# Fitting a nanobody to the strands of an ACT domain protein

The site on this ACT domain protein from Eubacteriales mixes hydrophobic side chains with charged and polar ones across several strands and loops. A nanobody has to cover the greasy surface while leaving each nearby charge with either a partner or access to water.

Target sequence: MFIKQLSVFLENKRGRLVEITELIAQAGIDLRAVSLADTSDFGILRVIVDKPDEAEKVLRAAGHTVALTDVIAVGLKDDPGQFSKAIKVLAENNIQVEYMYAFTGNHQGTAYVIMKLDDLDAGIKALNQSGATILTTDDVYNM

Starting nanobody: DVQLQASGGGSVQAGGSLRLSCVASQNINSFDFMGWYRQVPGSQRERVALIFPGDTLYAGSVEGRFTISRDNAKNSIYLQMNNLKPEDSAVYYCRAFRQGDYWGQGTQVTVSS

Co-folded model of the target and the binder:
Amino acid sequence: MFIKQLSVFLENKRGRLVEITELIAQAGIDLRAVSLADTSDFGILRVIVDKPDEAEKVLRAAGHTVALTDVIAVGLKDDPGQFSKAIKVLAENNIQVEYMYAFTGNHQGTAYVIMKLDDLDAGIKALNQSGATILTTDDVYNM
Amino acid sequence: DVQLQASGGGSVQAGGSLRLSCVASQNINSFDFMGWYRQVPGSQRERVALIFPGDTLYAGSVEGRFTISRDNAKNSIYLQMNNLKPEDSAVYYCRAFRQGDYWGQGTQVTVSS
């Protein structure tokens, strides 16, 4: 159920985003989600792709520092209150959402959100019991 | 809440070695990165080394002399400091990042010539 996020270190952000996105595109790898986190002294580009191991290889070969991080993809029906319900379930089970970001595109009335939780296994269990959909790796990598 | 406890500082002669340890109160796999920074009085903290899942980065001034490592079972990172120089003298701080910074209280390293 865990999917792999690429976390790419960005010391100088000018031009680096273009280079990274072009390398991914030239390798025939599809972006599913992207987010930029900014620290006090460097940036972290977070990406979900359909071929995470291949993307890691390509970016490392070009000299980028890359890490793979376990996250989950949560499907929420596009109804009012569904997002807050999911967050409430996690909070009631003492699970911290460390960060989240949206999937690119729209998927037929369902919003997909990438979540990094402090306890992924407990978070999956709690969200499944509440009726939220958690995407499989096949769902994410083969869409 | 995350707590970081740094230890292993001390006094050593130039050319010597020290190993710093930082123990986190939570699973270190939950952080985007951890690292070591250092500060001399009157200066800003400077980045010494970072560790990501599967990669490391070093400041040029310590490259080849310092090695950062992690032990997930002990929720710890380490900084092996070899061939120490007087200019390495500073308070060394452990850092962890997850949507915000967590810092340890620091450990003093003093290198005498």
């Amino acid at each position: 159920m865990f999917i792999k996020q690429l976390s790419v270190f960005l010391e100088n952000k000018r031009g680096r985003l273009v280079e990274i996105t072009e390398l991914i595109a030239q390798a025939g790898i599809d972006l599913r989600a992207v987010s930029l986190a900014d620290t006090s002294d460097f940036g972290i580009l977070r990406v979900i792709v359909d071929k995470p191991d291949e993307a890691e290889k390509v970016l490392r070969a070009a000299g980028h520092t890359v890490a793979l991080t376990d996250v989950i993809a949560v499907g929420l029906k596009d109804d009012p209150g569904q997002f807050s319900k999911a967050i409430k379930v996690l909070a009631e089970n003492n699970i911290q959402v460390e960060y989240m970001y949206a999937f690119t595109g729209n998927h037929q009335g369902t919003a997909y959100v990438i979540m990094k939780l402090d306890d992924l296994d407990a978070g999956i269990k709690a969200l499944n019991q509440s009726g939220a959909t958690i995407l499989t790796t096949d769902d994410v990598y083969n869409m | 809440d995350v707590q970081l406890q740094a230890s292993g500082g001390g006094s050593v002669q130039a050319g010597g070695s020290l190993r710093l340890s930082c123990v986190a109160s939570q699973n270190i796999n939950s952080f985007d990165f951890m690292g070591w920074y250092r500060q001399v009085p009157g200066s800003q903290r400077e980045r010494v080394a970072l560790i990501f899942p599967g990669d490391t980065l070093y400041a040029g001034s310590v490259e080849g002399r310092f090695t950062i490592s992690r032990d997930n079972a002990k929720n710890s990172i380490y900084l092996q400091m070899n061939n120490l120089k007087p200019e390495d003298s500073a308070v060394y701080y452990c850092r962890a990042f997850r949507q915000g910074d967590y810092w340890g209280q620091g450990t003093q390293v003093t290198v005498s010539s």

Every structure and outcome here comes from computation, and none has been measured at the bench. Numbering is sequential along each chain and follows no antibody scheme.

In the starting model, binder Phe33, Phe52 and Phe97 together cover target Phe9, Thr39, Phe42, Ile44 and Thr65. Salt bridges join binder Asp32 to target Arg46, binder Arg47 to target Glu11 and Asp41, and binder Arg95 to target Asp41.

## Trial 1: F97A

Incorporating F97A is predicted to reduce affinity. Binder Phe97, in CDR3, rests against target Thr39 and Ile44, whereas the alanine variant cannot be placed reliably. A methyl group probably covers too little of that surface. The starting design remains the running best.

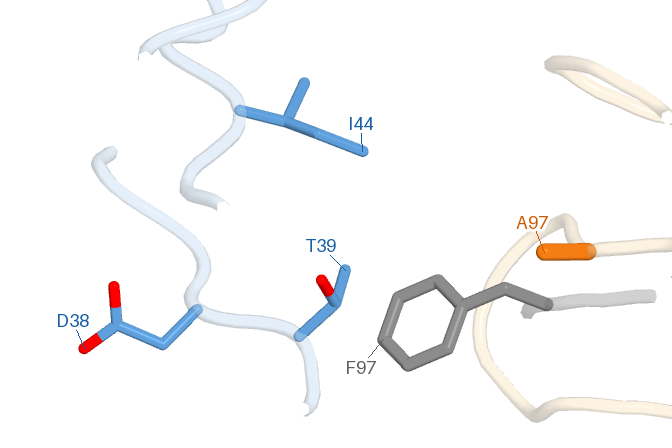
F97A near target Asp38, Thr39 and Ile44, with the old side chain gray, the new one orange and target residues blue. These views use one predicted model apiece and draw its polar contacts as dashes; the text counts only contacts that most of the models share.

## Trial 2: F97S

Where F97S is made, predicted affinity drops sharply. Again no dependable binding geometry emerges. Serine removes the ring that meets target Thr39 and Ile44, and its hydroxyl is likely a poor match for that surface. Phe97 stays.

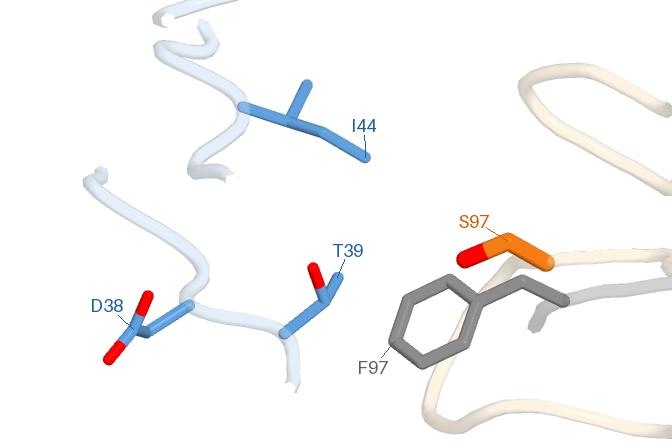
F97S beside target Asp38, Thr39 and Ile44.

## Trial 3: G54W

The binder is changed by G54W, and what follows is weaker modelled binding. In CDR2, Gly54 makes a backbone hydrogen bond to target Arg60, while tryptophan lies against target Ser7 and Ala67 instead. Binder Asp55 loses its salt bridge to Arg60, and binder Phe52 and Pro53 lose contact with target Thr65 and Ala67, respectively. The bulky indole seems to displace the loop, so glycine is kept.

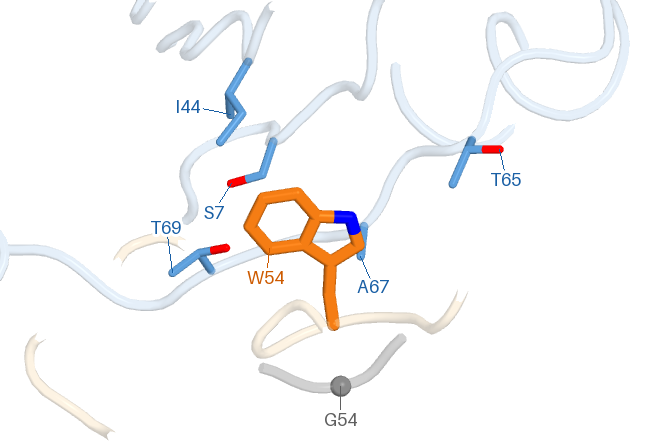
G54W, with the old binder laid onto the new pose, near target Ser7, Thr65 and Ala67.

## Trial 4: P53L

Incorporating P53L is expected to boost affinity. Both side chains touch target Ala67, but neighboring binder Phe52 now also reaches target Ser7, Val8 and Ile44. Releasing proline's backbone constraint may let CDR2 settle onto the strands. Although binder Arg98 loses its salt bridge to target Glu98, P53L enters the running best.

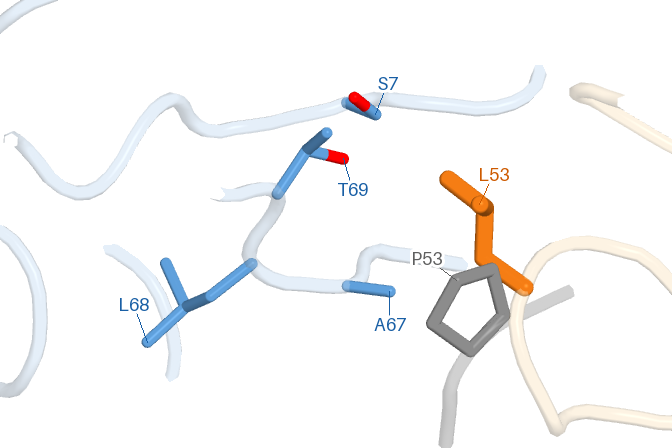
P53L among target Ser7, Ala67, Leu68 and Thr69.

## Trial 5: F52Y

Where F52Y is made, computed affinity falls steeply. Either CDR2 ring contacts target Ser7, Val8, Phe9 and Ile44, so the contacts do not explain the loss. One possibility is that the added hydroxyl is buried without a partner. Phe52 is retained.

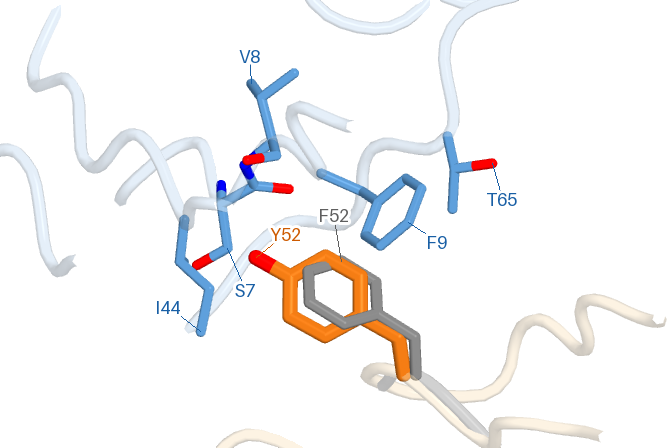
F52Y against target Ser7, Val8, Phe9 and Ile44.

## Trial 6: F33Y

The binder is changed by F33Y, and the predicted result is stronger binding. In CDR1, Phe33 touches target Thr39, Phe42 and Ile44, while tyrosine meets target Phe9 and Phe42. Binder Arg95 and Phe97 gain contact with Phe42, and Phe97 also reaches target Ala37. Binder Tyr37, Leu50 and Leu57 each give up some packing. The benefit may lie in this wider rearrangement, and Tyr33 is carried forward.

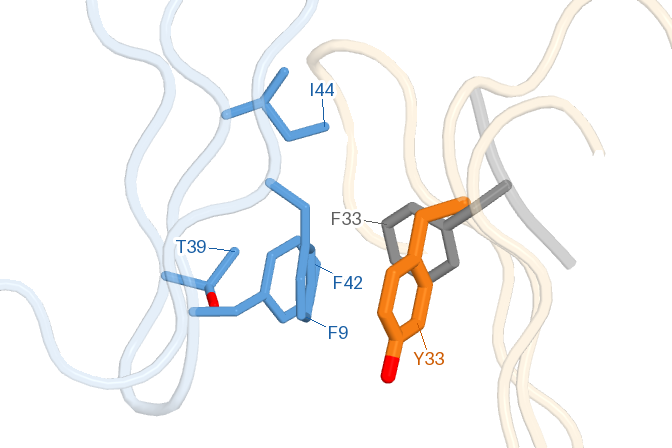
F33Y with target Phe9, Thr39, Phe42 and Ile44.

## Trial 7: D32Y+F52Q

Incorporating D32Y+F52Q is predicted to reduce affinity greatly. Binder Asp32, in CDR1, touches target Ile44 and pairs with target Arg46, while binder Phe52 covers the patch around target Phe9. With both the charge and the ring replaced, the model finds no trustworthy arrangement. Neither substitution can be blamed alone, and both are discarded.

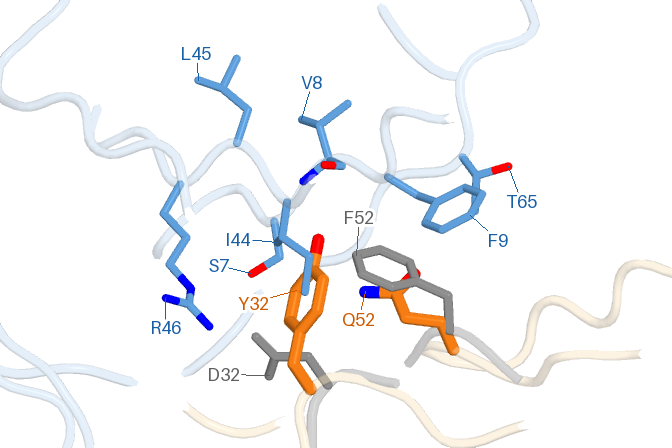
D32Y+F52Q laid onto the earlier design's pose, near target Phe9, Ile44 and Arg46.

## Trial 8: F97W

Where F97W is made, modelled affinity slips. Tryptophan meets the same target residues as phenylalanine: Ala37, Thr39, Phe42 and Ile44. However, binder Arg98 loses a backbone hydrogen bond to target Arg46, and binder Phe52 leaves target Thr65. The larger ring may nudge CDR3 out of position. Phe97 stays, apparently the best fit of the sizes tried.

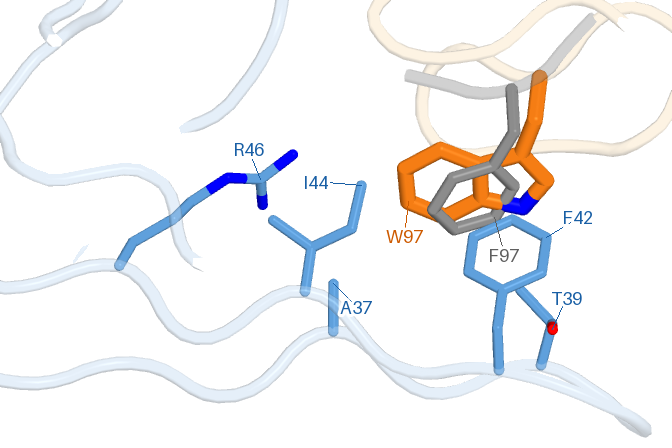
F97W beside target Ala37, Thr39, Phe42, Ile44 and Arg46.

## Trial 9: Y33V

The binder is changed by Y33V, and computed binding is enhanced. Valine keeps tyrosine's contacts with target Phe9 and Phe42, and binder framework residue Tyr37 regains its packing against target Asp41. A compact hydrophobic group evidently suffices and may leave its neighbors more room. Val33 joins the running best.

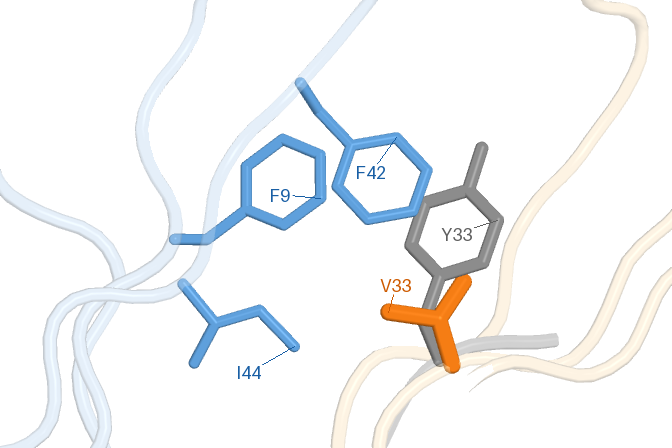
Y33V near target Phe9, Phe42 and Ile44.

## Trial 10: V33W

Incorporating V33W is expected to cut affinity severely. Binder Val33 sits against target Phe9 and Phe42, but the tryptophan variant has no convincing placement. The position accommodates a single ring, so the fused pair probably exceeds the available space. Valine remains.

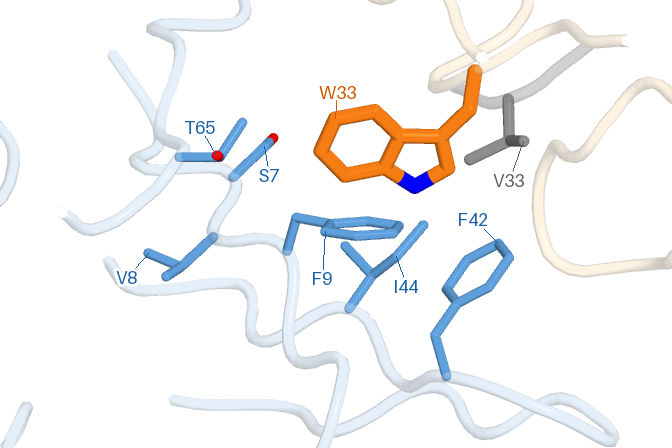
V33W with target Phe9, Phe42 and Ile44.

## Trial 11: L57K+R98T

Where L57K+R98T is made, predicted affinity climbs. In CDR2, Lys57 keeps leucine's contact with target Phe9 and adds packing and a hydrogen bond to target Thr65, as suits a hydrocarbon stem with a polar tip. In CDR3, Thr98 gives up arginine's contact with target Glu98, keeps the backbone hydrogen bond to target Arg46 and adds another bond to it. Removing a positive charge near Arg46 may also help. The contributions cannot be separated, and both substitutions are carried forward.

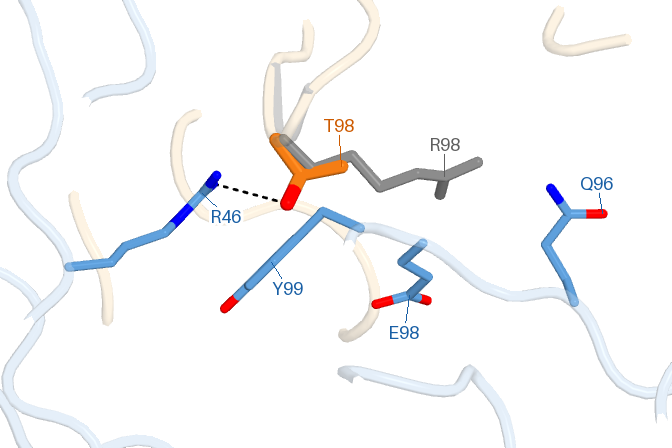
R98T near target Arg46, Gln96, Glu98 and Tyr99.

## Trial 12: K57Y

The binder is changed by K57Y, and modelled binding is impaired. Like lysine, tyrosine touches target Phe9 and Thr65 and hydrogen bonds to the latter, so the contacts leave the difference unexplained. Lys57 is kept.

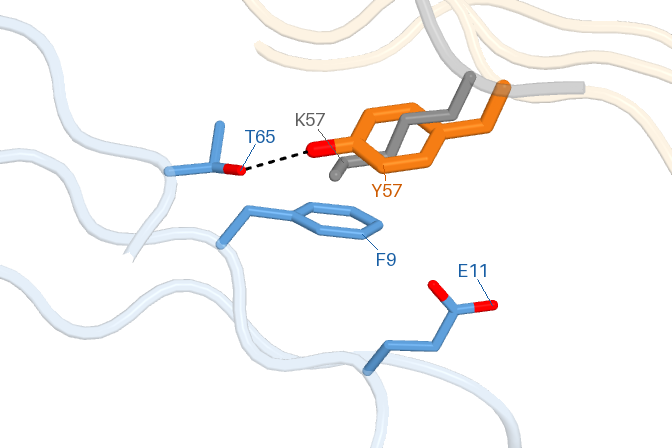
K57Y beside target Phe9, Glu11 and Thr65.

## Trial 13: D101G

Incorporating D101G is predicted to leave affinity about the same. Binder Asp101, in CDR3, only grazes target Thr39, and glycine makes no lasting contact, so there seems little to lose. The running best keeps aspartate.

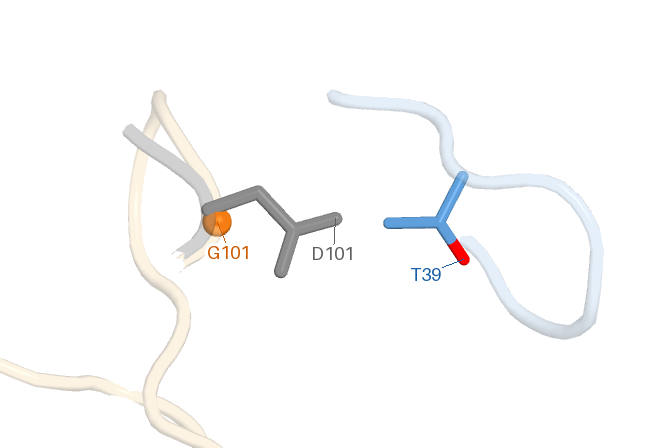
D101G near target Thr39.

## Trial 14: S30T

Where S30T is made, computed affinity is essentially preserved. In CDR1, Ser30 brushes target Glu98, whereas threonine leans on target Asp118. This exchange appears peripheral and is not adopted.

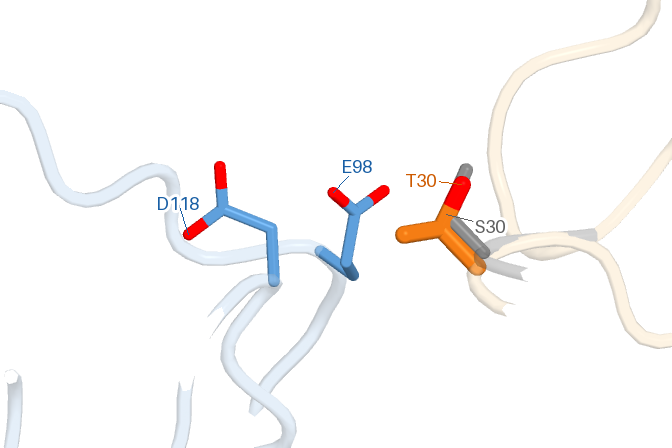
S30T with target Glu98 and Asp118.

## Trial 15: D32W

The binder is changed by D32W, and what follows is a large predicted loss of binding. Tryptophan keeps the contact with target Ile44 and adds target Ser7, Thr69 and Tyr99, but the salt bridge to target Arg46 is gone. Broader packing apparently cannot replace that charge pair, though bulk may also hurt. Asp32 stays.

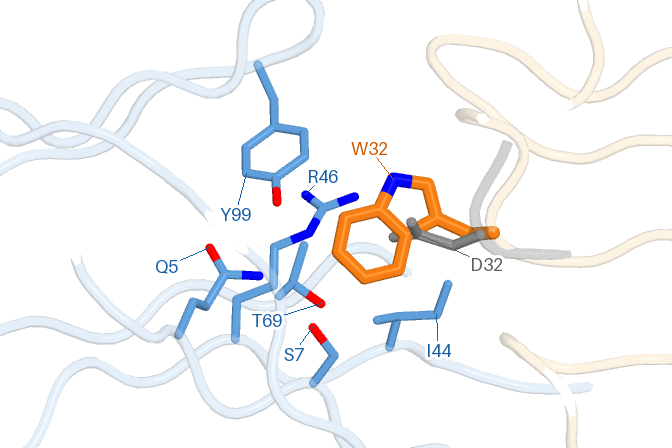
D32W among target Ser7, Ile44, Arg46, Thr69 and Tyr99.

## Trial 16: F52D

Incorporating F52D is not expected to alter affinity appreciably. Aspartate still touches target Phe9 and Thr65 but lets go of target Ser7, Val8 and Ile44. Binder Leu53 moves onto Ser7, Val8 and Phe9, while binder Tyr37, Leu50 and Lys57 lose some packing. Leucine plausibly fills in for the missing ring, which it would have no room to do beside tyrosine. The running best retains Phe52.

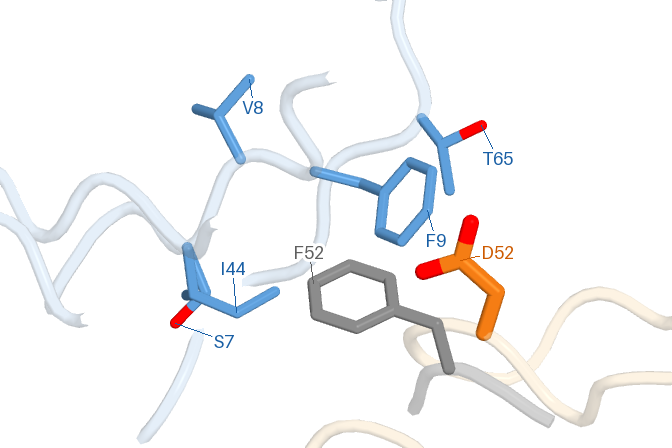
F52D near target Ser7, Val8, Phe9, Ile44 and Thr65.

## Trial 17: K57Q

Where K57Q is made, modelled affinity holds roughly steady. Glutamine stays against target Phe9 but loses lysine's packing and hydrogen bond with target Thr65. This suggests that neither that bond nor the positive charge is essential. Lys57 remains.

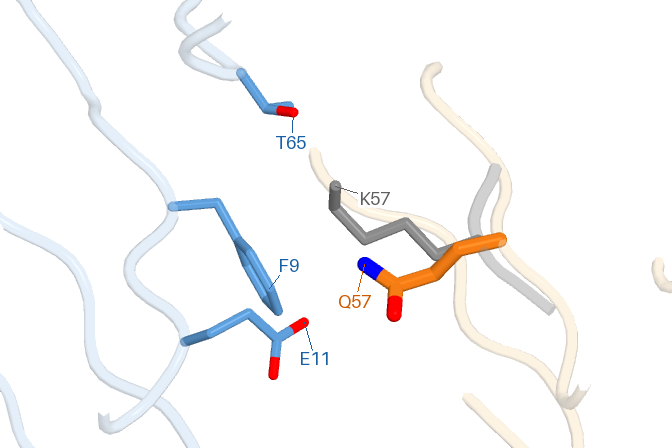
K57Q beside target Phe9, Glu11 and Thr65.

## The design with F33V+P53L+L57K+R98T

The overall best is the design from trial 11, which is predicted to bind far better than the start and has a confidently modelled interface.

Final sequence: DVQLQASGGGSVQAGGSLRLSCVASQNINSFDVMGWYRQVPGSQRERVALIFLGDTKYAGSVEGRFTISRDNAKNSIYLQMNNLKPEDSAVYYCRAFTQGDYWGQGTQVTVSS

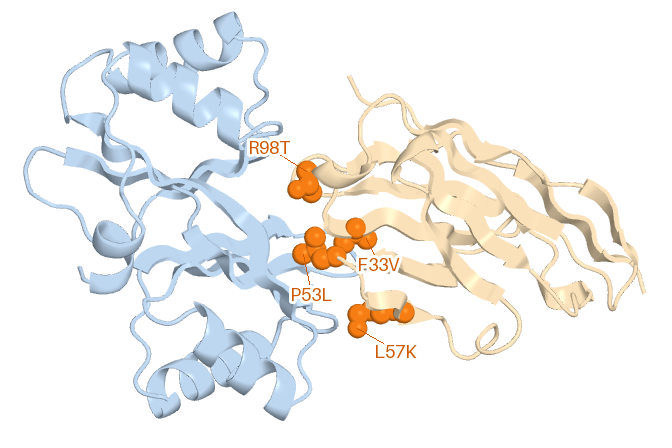
The final complex, with the target pale blue, the binder pale orange and side chains that differ from the start as orange spheres.

## What this target wants

The predictions favor a closely fitted hydrophobic center over target Phe9, Phe42 and Ile44. On the binder, that means phenylalanine at 97, compact valine at 33 and leucine at 53. Phenylalanine suits 52, although aspartate is tolerated beside Leu53.

Around that center, the models favor partners for the target's charges. Binder Asp32, Thr98 and Gln99 engage target Arg46. Binder Tyr37, Arg47 and Arg95 hold target Asp41, though no trial substitutes them. A long, flexible polar side chain, lysine or glutamine, suits binder position 57, while 30 and 101 are indifferent to the substitutions tried.

The predictions argue against alanine or serine at 97, tyrosine at 52 or 57, and tryptophan at 32, 33, 54 or 97. They favor preserving the fit and the charge pair with target Arg46 over adding bulk.